The target is the archaeal CRISPR-associated endoribonuclease Cas2: MRLAITYDVSDDGNRRQVYQTLQRYGAWRQFSVFEVDITKAERVELENELEAKIEPNDGDRVRIYRLCKACQDKTTNLGMEPPDEQSNVL

The starting binder is an antibody Fv: VH: EVQLVQSGAEVKKPGASVKVSCKASGYTFTDYYMHWVRQAPGQGLEWIGGIVPRIGQRIYRRKFQGRVTMTADTSTSTVYMELSSLRSEDTAVYYCARQDYHNLLYWGQGTLVTVSS VL: DVQVTQSPSSLSASVGDRVTITCRSSQSLQSKDGDNFLSWYLHKPGKAPQLLIYEASNRASGVPDRFSGSGSGTDFTLTISSLQPEDFATYYCMQGIETPLTFGQGTKVEIK

Predicted structure:
Amino acid sequence: MRLAITYDVSDDGNRRQVYQTLQRYGAWRQFSVFEVDITKAERVELENELEAKIEPNDGDRVRIYRLCKACQDKTTNLGMEPPDEQSNVL
Amino acid sequence: EVQLVQSGAEVKKPGASVKVSCKASGYTFTDYYMHWVRQAPGQGLEWIGGIVPRIGQRIYRRKFQGRVTMTADTSTSTVYMELSSLRSEDTAVYYCARQDYHNLLYWGQGTLVTVSS
Amino acid sequence: DVQVTQSPSSLSASVGDRVTITCRSSQSLQSKDGDNFLSWYLHKPGKAPQLLIYEASNRASGVPDRFSGSGSGTDFTLTISSLQPEDFATYYCMQGIETPLTFGQGTKVEIK
């Protein structure tokens, strides 16, 4: 499943750990935004890891948006060209 | 101690392919992006692309698309970069570099690839 | 793609001189948290590039105090306060806010 993941984490250390966690699952698009293509099992693992790294009482937030296959090509990019994604296939 | 150890220098003819290896140690291989950067004689540093070793997701600079292939072998903690259809302009030192947050902190020693007729 | 441009392309200096190198980005490198994803590298022939400054102003571990970075958004500066013999090298800025990662063209610092 394709996910868009955004985060807002106030502590510099925790923010680096959230980035570190996300980069194991996919490529980042821009600062604090990742797009990943993972299984349901991997999503459960990712959510558990992220939950352990944020402090909601400090105002930390993570949002996970599921992108349907048909909806993914409707994404609009303004300001910069996205990275070339053709090589994402193994 | 984090180390990135690359394969030795190579001499190739135009039209051939080269495969450079980068063996990682001292950290969890699947936790970090690995990038490839080159420097041609008299030129600056040029990013080629990178790979997410855990899932094999790859991103290439457009000018290398179709000629470059990056792979990761998690069992040996090794990343490979293969460049095909070599030209004289591909003569360069090729570096692997591990991303640390938004920086390239750890670099391999470099691999000289010489393309000559 | 985000492009970064260095100035000057080369300079000649003597040991003990203050050296200033600038880097300008085509887009802001500043995140919403105020961090600037601009890094500086030292590169000598036959050696791997070495990270000097990360996030515009932070010295990497083991980098001498004579190296300092400043700037934000699109304009950044590397300063070497008192040039040493080992500092004759080529210096690169790199933007790390998006892929493709892009480097400045380099600044060669030569002995006068």

The site spans a helical stretch bearing R15, R16, Y19, Q20, Q23 and R24, the following strand from A27 to Q30, and the loop residue F31. Acidic residues and the target's C-terminal tail also contribute. Target residues carry no prefix, while H: and L: mark the antibody's heavy and light chains, each numbered sequentially. All structures and outcomes here are computed by a model and remain untested by experiment.

The first variant, H:H102W in CDR-H3, is predicted to be harmful. The original histidine rests against the aromatic rings of Y19 and W28. With tryptophan, the model cannot settle on a binding arrangement, so there are no new contacts to inspect. The double ring may simply be too large for the space.

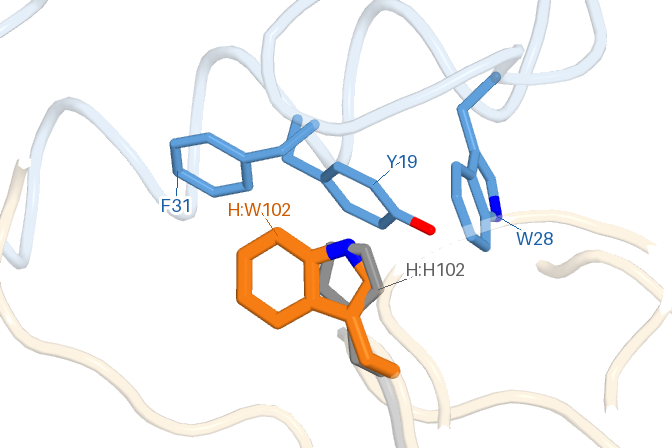
H:H102W is shown with the old side chain in gray, the new one in orange and target residues Y19, W28 and F31 in blue. Here and below, any dashes link polar atoms that lie close in one sampled model; the discussion ignores those that don't recur across predictions.

H:Y32K, in CDR-H1, comes out level with the starting design. The tyrosine lies against Q20, whereas lysine only grazes Q20 and Q23. Backbone hydrogen bonds from H:D31 to those glutamines and from H:R58 to S87 also disappear, suggesting that neither they nor the ring are essential.

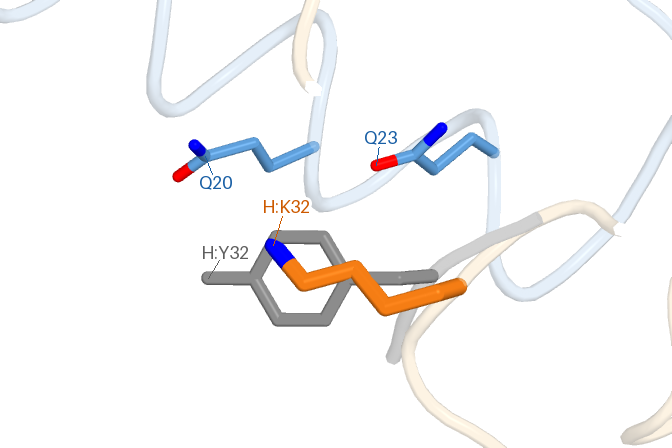
H:Y32K is shown beside target residues Q20 and Q23.

In CDR-L1, L:S31E is predicted to be harmless but no improvement. Glutamate keeps the serine's contact with F31 and adds a salt bridge to R15, while CDR-H1 loses contacts with Q20 and Q23. Because R15 already pairs with L:D33 and L:D35, another carboxylate may have little to add.

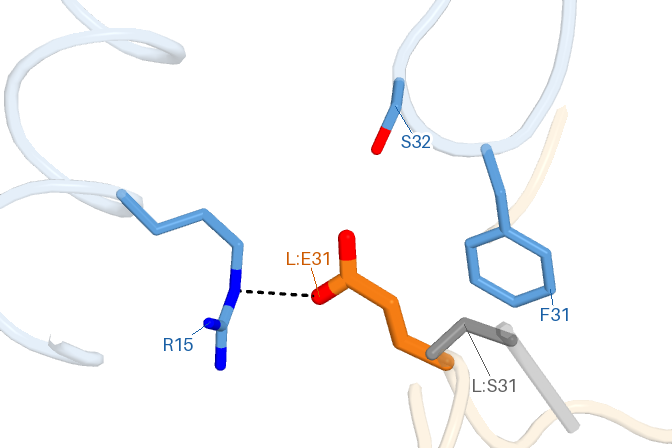
L:S31E appears with target residues R15, F31 and S32.

H:R54G, in CDR-H2, leaves the prediction about where it was. The arginine lies along R24 and Y25 and forms salt bridges with E42 and E45. Glycine makes no lasting contact, and the antibody shifts on the target. The salt bridges may be worth less than they appear because the arginine also sits close to the positive charge of R24.

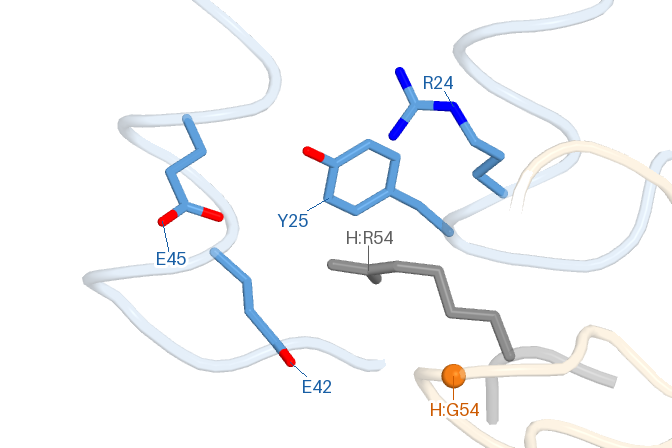
H:R54G is shown with target residues R24, Y25, E42 and E45.

The double mutation H:Y32P + H:G56E is predicted to destabilize the complex. Beforehand, the tyrosine touches Q20 and the CDR-H2 glycine has no persistent partner; afterward, the antibody cannot be placed reliably. Proline restricts the backbone, and replacing glycine removes flexibility, so either could distort its loop. The starting design remains the current lead.

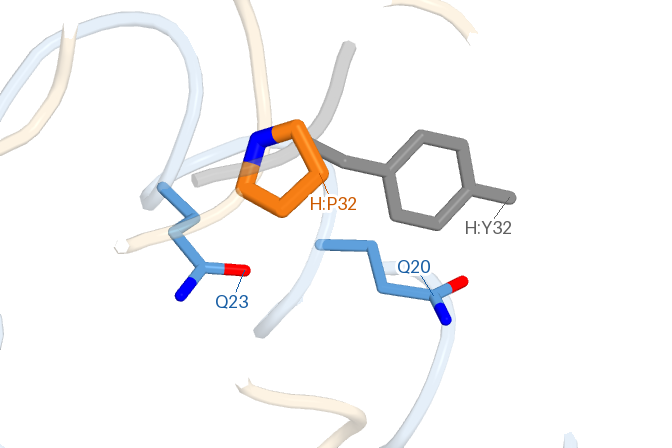
H:Y32P is shown near target residues Q20 and Q23.

H:Q57F, in CDR-H2, is neutral in the prediction. Glutamine contacts G26, A27 and N88 and hydrogen-bonds to the backbone of A27. Phenylalanine cannot make that bond, but stays against G26 and A27 and reaches V89 and L90 in the tail. The exchange of polar for hydrophobic contact appears roughly even.

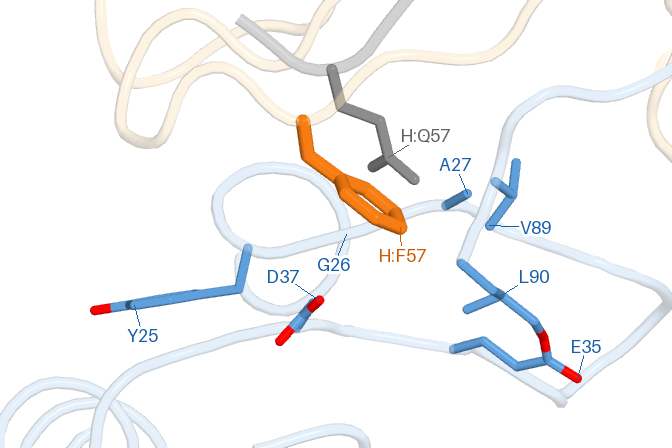
H:Q57F appears among target residues including G26, A27, V89 and L90.

Shortening an acidic side chain in CDR-L2 with L:E55D is predicted to be harmless, without any gain. Both glutamate and aspartate form a salt bridge with R16, whose long, flexible side chain can probably accommodate either reach. The current lead keeps glutamate.

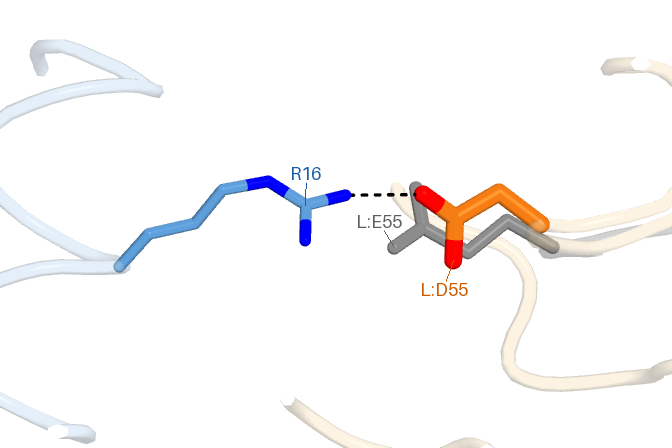
L:E55D is shown with target residue R16.

The variant L:D35E + L:T99M comes out ahead in the prediction. In CDR-L1, glutamate preserves the aspartate's salt bridge to R15 and its proximity to the like-charged D12. In CDR-L3, methionine lies against W28 as threonine did, and its backbone now hydrogen-bonds to that of R29. This pairing with the strand is a plausible source of the gain, despite a few lost heavy-chain contacts, but neither mutation is tested alone. Both enter the current lead.

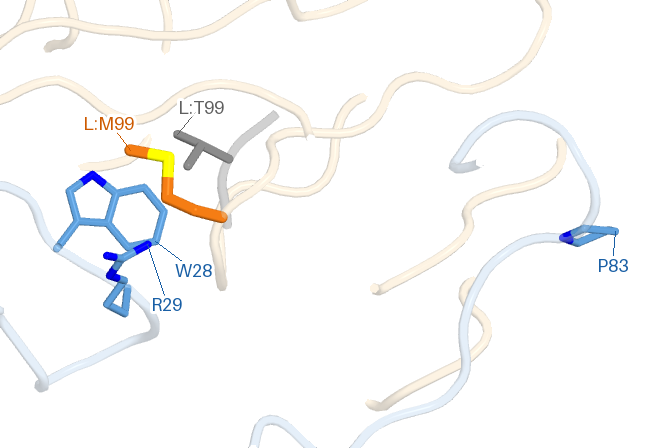
L:T99M is shown with target residues W28, R29 and P83.

With H:Y101Q in CDR-H3, the antibody is much less likely to bind, by the model. Tyrosine packs against R16 and Y19 on the helix, and its backbone hydrogen-bonds to Y19. The glutamine variant yields no dependable structure of the complex. A flexible amide presumably cannot replace the broad, flat surface of the ring.

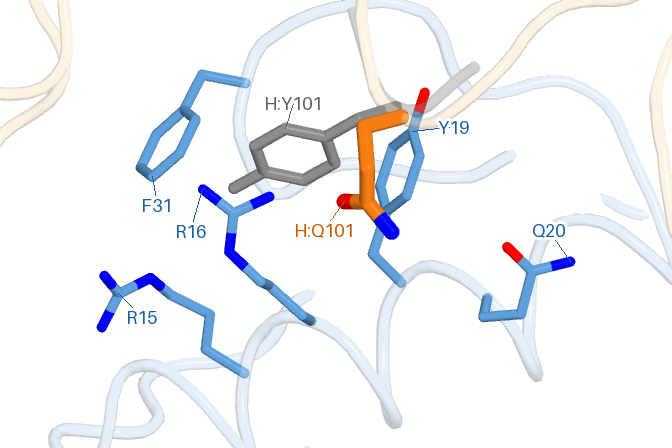
H:Y101Q appears with target residues R15, R16, Y19, Q20 and F31.

H:Q99N, in the same loop, is predicted to be helpful. In the current lead, glutamine hydrogen-bonds to Y19 and W28 and leans on W28. Asparagine, one methylene shorter, bonds to Y19 and Q23. Nearby, the backbone of H:Y33 gains a bond to Q23, and a backbone bond to Y19 passes from H:Y101 to H:D100. The shorter amide seems to fit the polar network along the helix better, and it is carried forward.

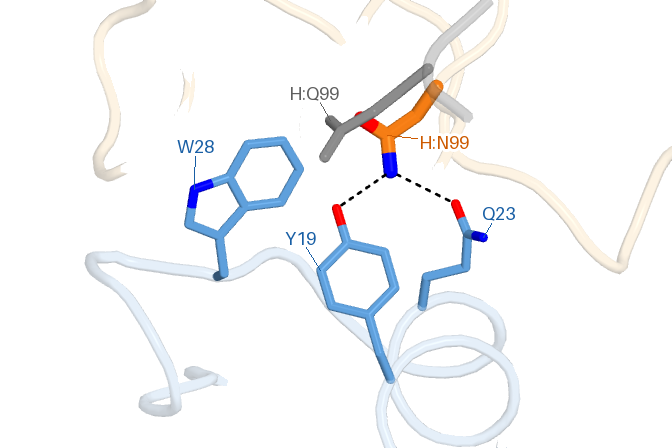
H:Q99N is shown with target residues Y19, Q23 and W28.

In CDR-H1, H:Y33I is predicted to stabilize the complex. At this stage the tyrosine packs only against A27, with a backbone hydrogen bond to Q23. Isoleucine retains both and also contacts Q23 and W28 with its side chain. W28 meanwhile gains a hydrogen bond with the backbone of L:I97 and loses contact with L:L101. A compact, branched hydrocarbon apparently sits well between helix and strand, and this variant becomes the current lead.

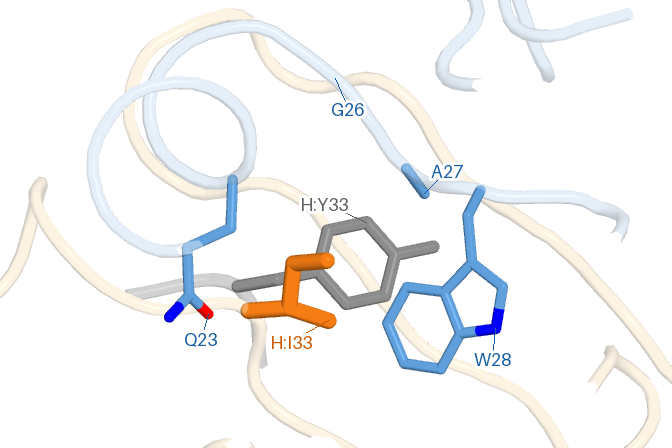
H:Y33I appears beside target residues Q23, G26, A27 and W28.

H:D100F, in CDR-H3, comes out behind in the prediction. The aspartate bonds to Y19 through its backbone, whereas phenylalanine merely brushes Y19 and Q23. Contacts of H:R58, H:Y60 and H:R62 with the target's tail are also lost. The ring seems to find no surface to bury against and may disturb the loop.

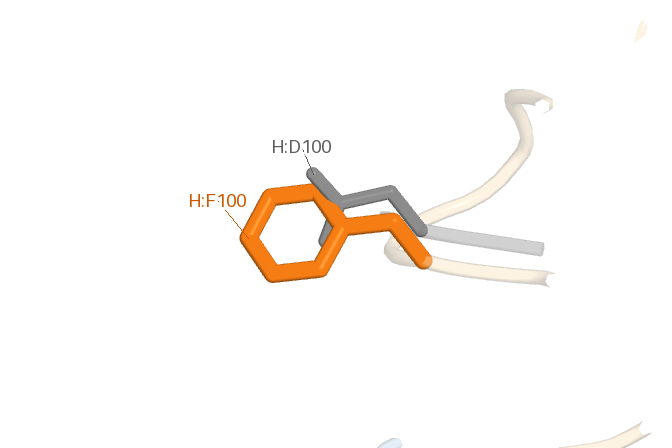
H:D100F is shown with no target residue near enough to be drawn.

The mutation H:I33Q is predicted to be harmful. Glutamine keeps the contacts with Q23 and adds hydrogen bonds to the backbones of Q23 and G26, but gives up the isoleucine's packing against A27 and W28. The same tail contacts vanish as in the previous variant. Nonpolar fit here probably matters more than extra hydrogen bonds, which must repay the cost of shedding water. Isoleucine stays.

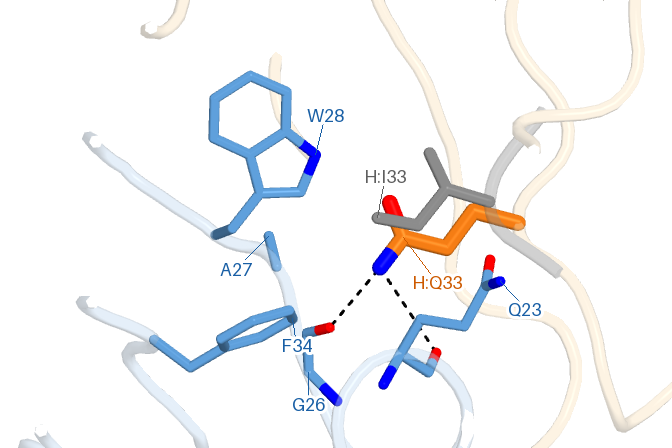
H:I33Q is shown with target residues including Q23, G26, A27 and W28.

H:R54N, in CDR-H2, makes no appreciable difference to the prediction. Asparagine loses the salt bridges to E42 and E45 and the contact with Y25, but removes the like charge beside R24 and hydrogen-bonds to that residue's backbone. As with glycine, losses and gains may cancel. The current lead retains arginine.

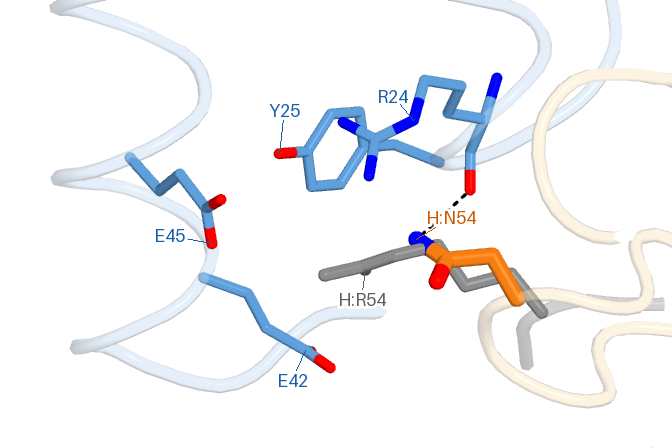
H:R54N appears with target residues R24, Y25, E42 and E45.

H:N99L + L:E98S, which alters both CDR3 loops, falls far behind in the prediction. Leucine touches Q23 and bonds to it through the backbone, but lacks the asparagine's side-chain hydrogen bonds to Y19 and Q23 and its contact with W28. H:I33 also loses its hold on A27 and W28. In the light chain, serine rests against Q30, where glutamate only skimmed the strand. Disruption of the polar network around H:N99 is the likelier cause, although the paired mutations cannot be separated.

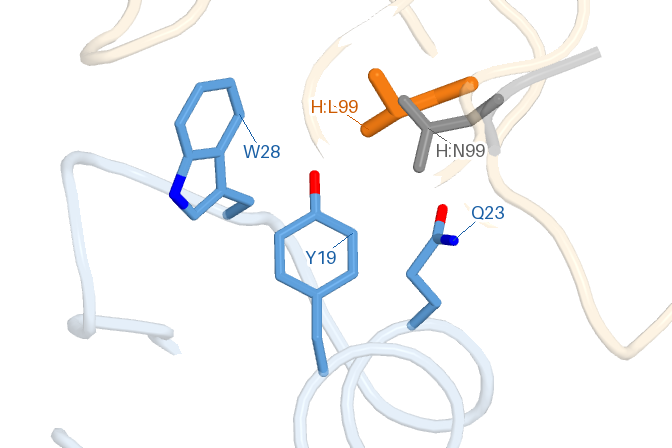
H:N99L is shown with target residues Y19, Q23 and W28.

The best design overall combines H:Y33I + H:Q99N + L:D35E + L:T99M. By the model, it is far more likely to bind than the starting design, and its interface is predicted with confidence.

Its sequence is: VH: EVQLVQSGAEVKKPGASVKVSCKASGYTFTDYIMHWVRQAPGQGLEWIGGIVPRIGQRIYRRKFQGRVTMTADTSTSTVYMELSSLRSEDTAVYYCARNDYHNLLYWGQGTLVTVSS VL: DVQVTQSPSSLSASVGDRVTITCRSSQSLQSKDGENFLSWYLHKPGKAPQLLIYEASNRASGVPDRFSGSGSGTDFTLTISSLQPEDFATYYCMQGIEMPLTFGQGTKVEIK

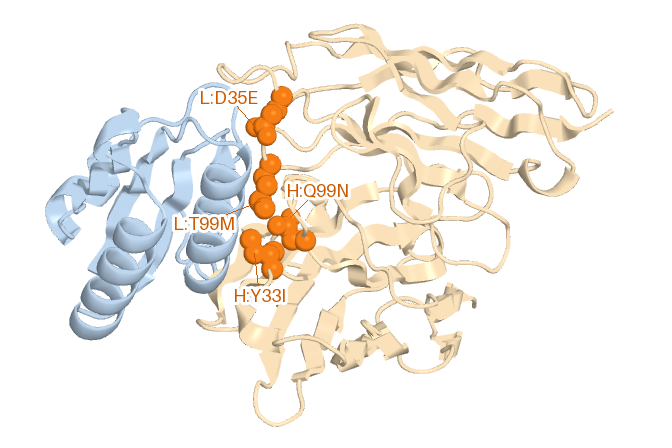
The whole final complex is shown with the target in pale blue, the binder in pale orange and the side chains that differ from the start as orange spheres.

The predictions favor a binder that fits closely around Y19, Q23 and W28. CDR-H3 supplies a short amide at H:N99 for hydrogen bonding, an aromatic ring at H:Y101 against R16 and Y19, and a modestly sized ring at H:H102 against Y19, W28 and F31. A branched hydrophobic residue at H:I33 covers A27 and W28, while L:M99 and L:I97 pair their backbones with those of R29 and F31. Around this center, the acidic L:D33, L:E35 and L:E55 meet R15 and R16, with L:E35 and L:M99 supported only as a pair.

Positions H:32, H:54, H:57, L:31 and L:55 tolerate the single mutations tried, without predicted benefit. The model disfavors a bulkier ring at H:102, phenylalanine at H:100, and glutamine at H:101 or H:33. Leucine at H:99, proline at H:32 and glutamate at H:56 also warrant caution, though each appears only in a double mutation. On this surface, the predictions reward side chains of the right size and polarity at the center more than additional salt bridges at the edge.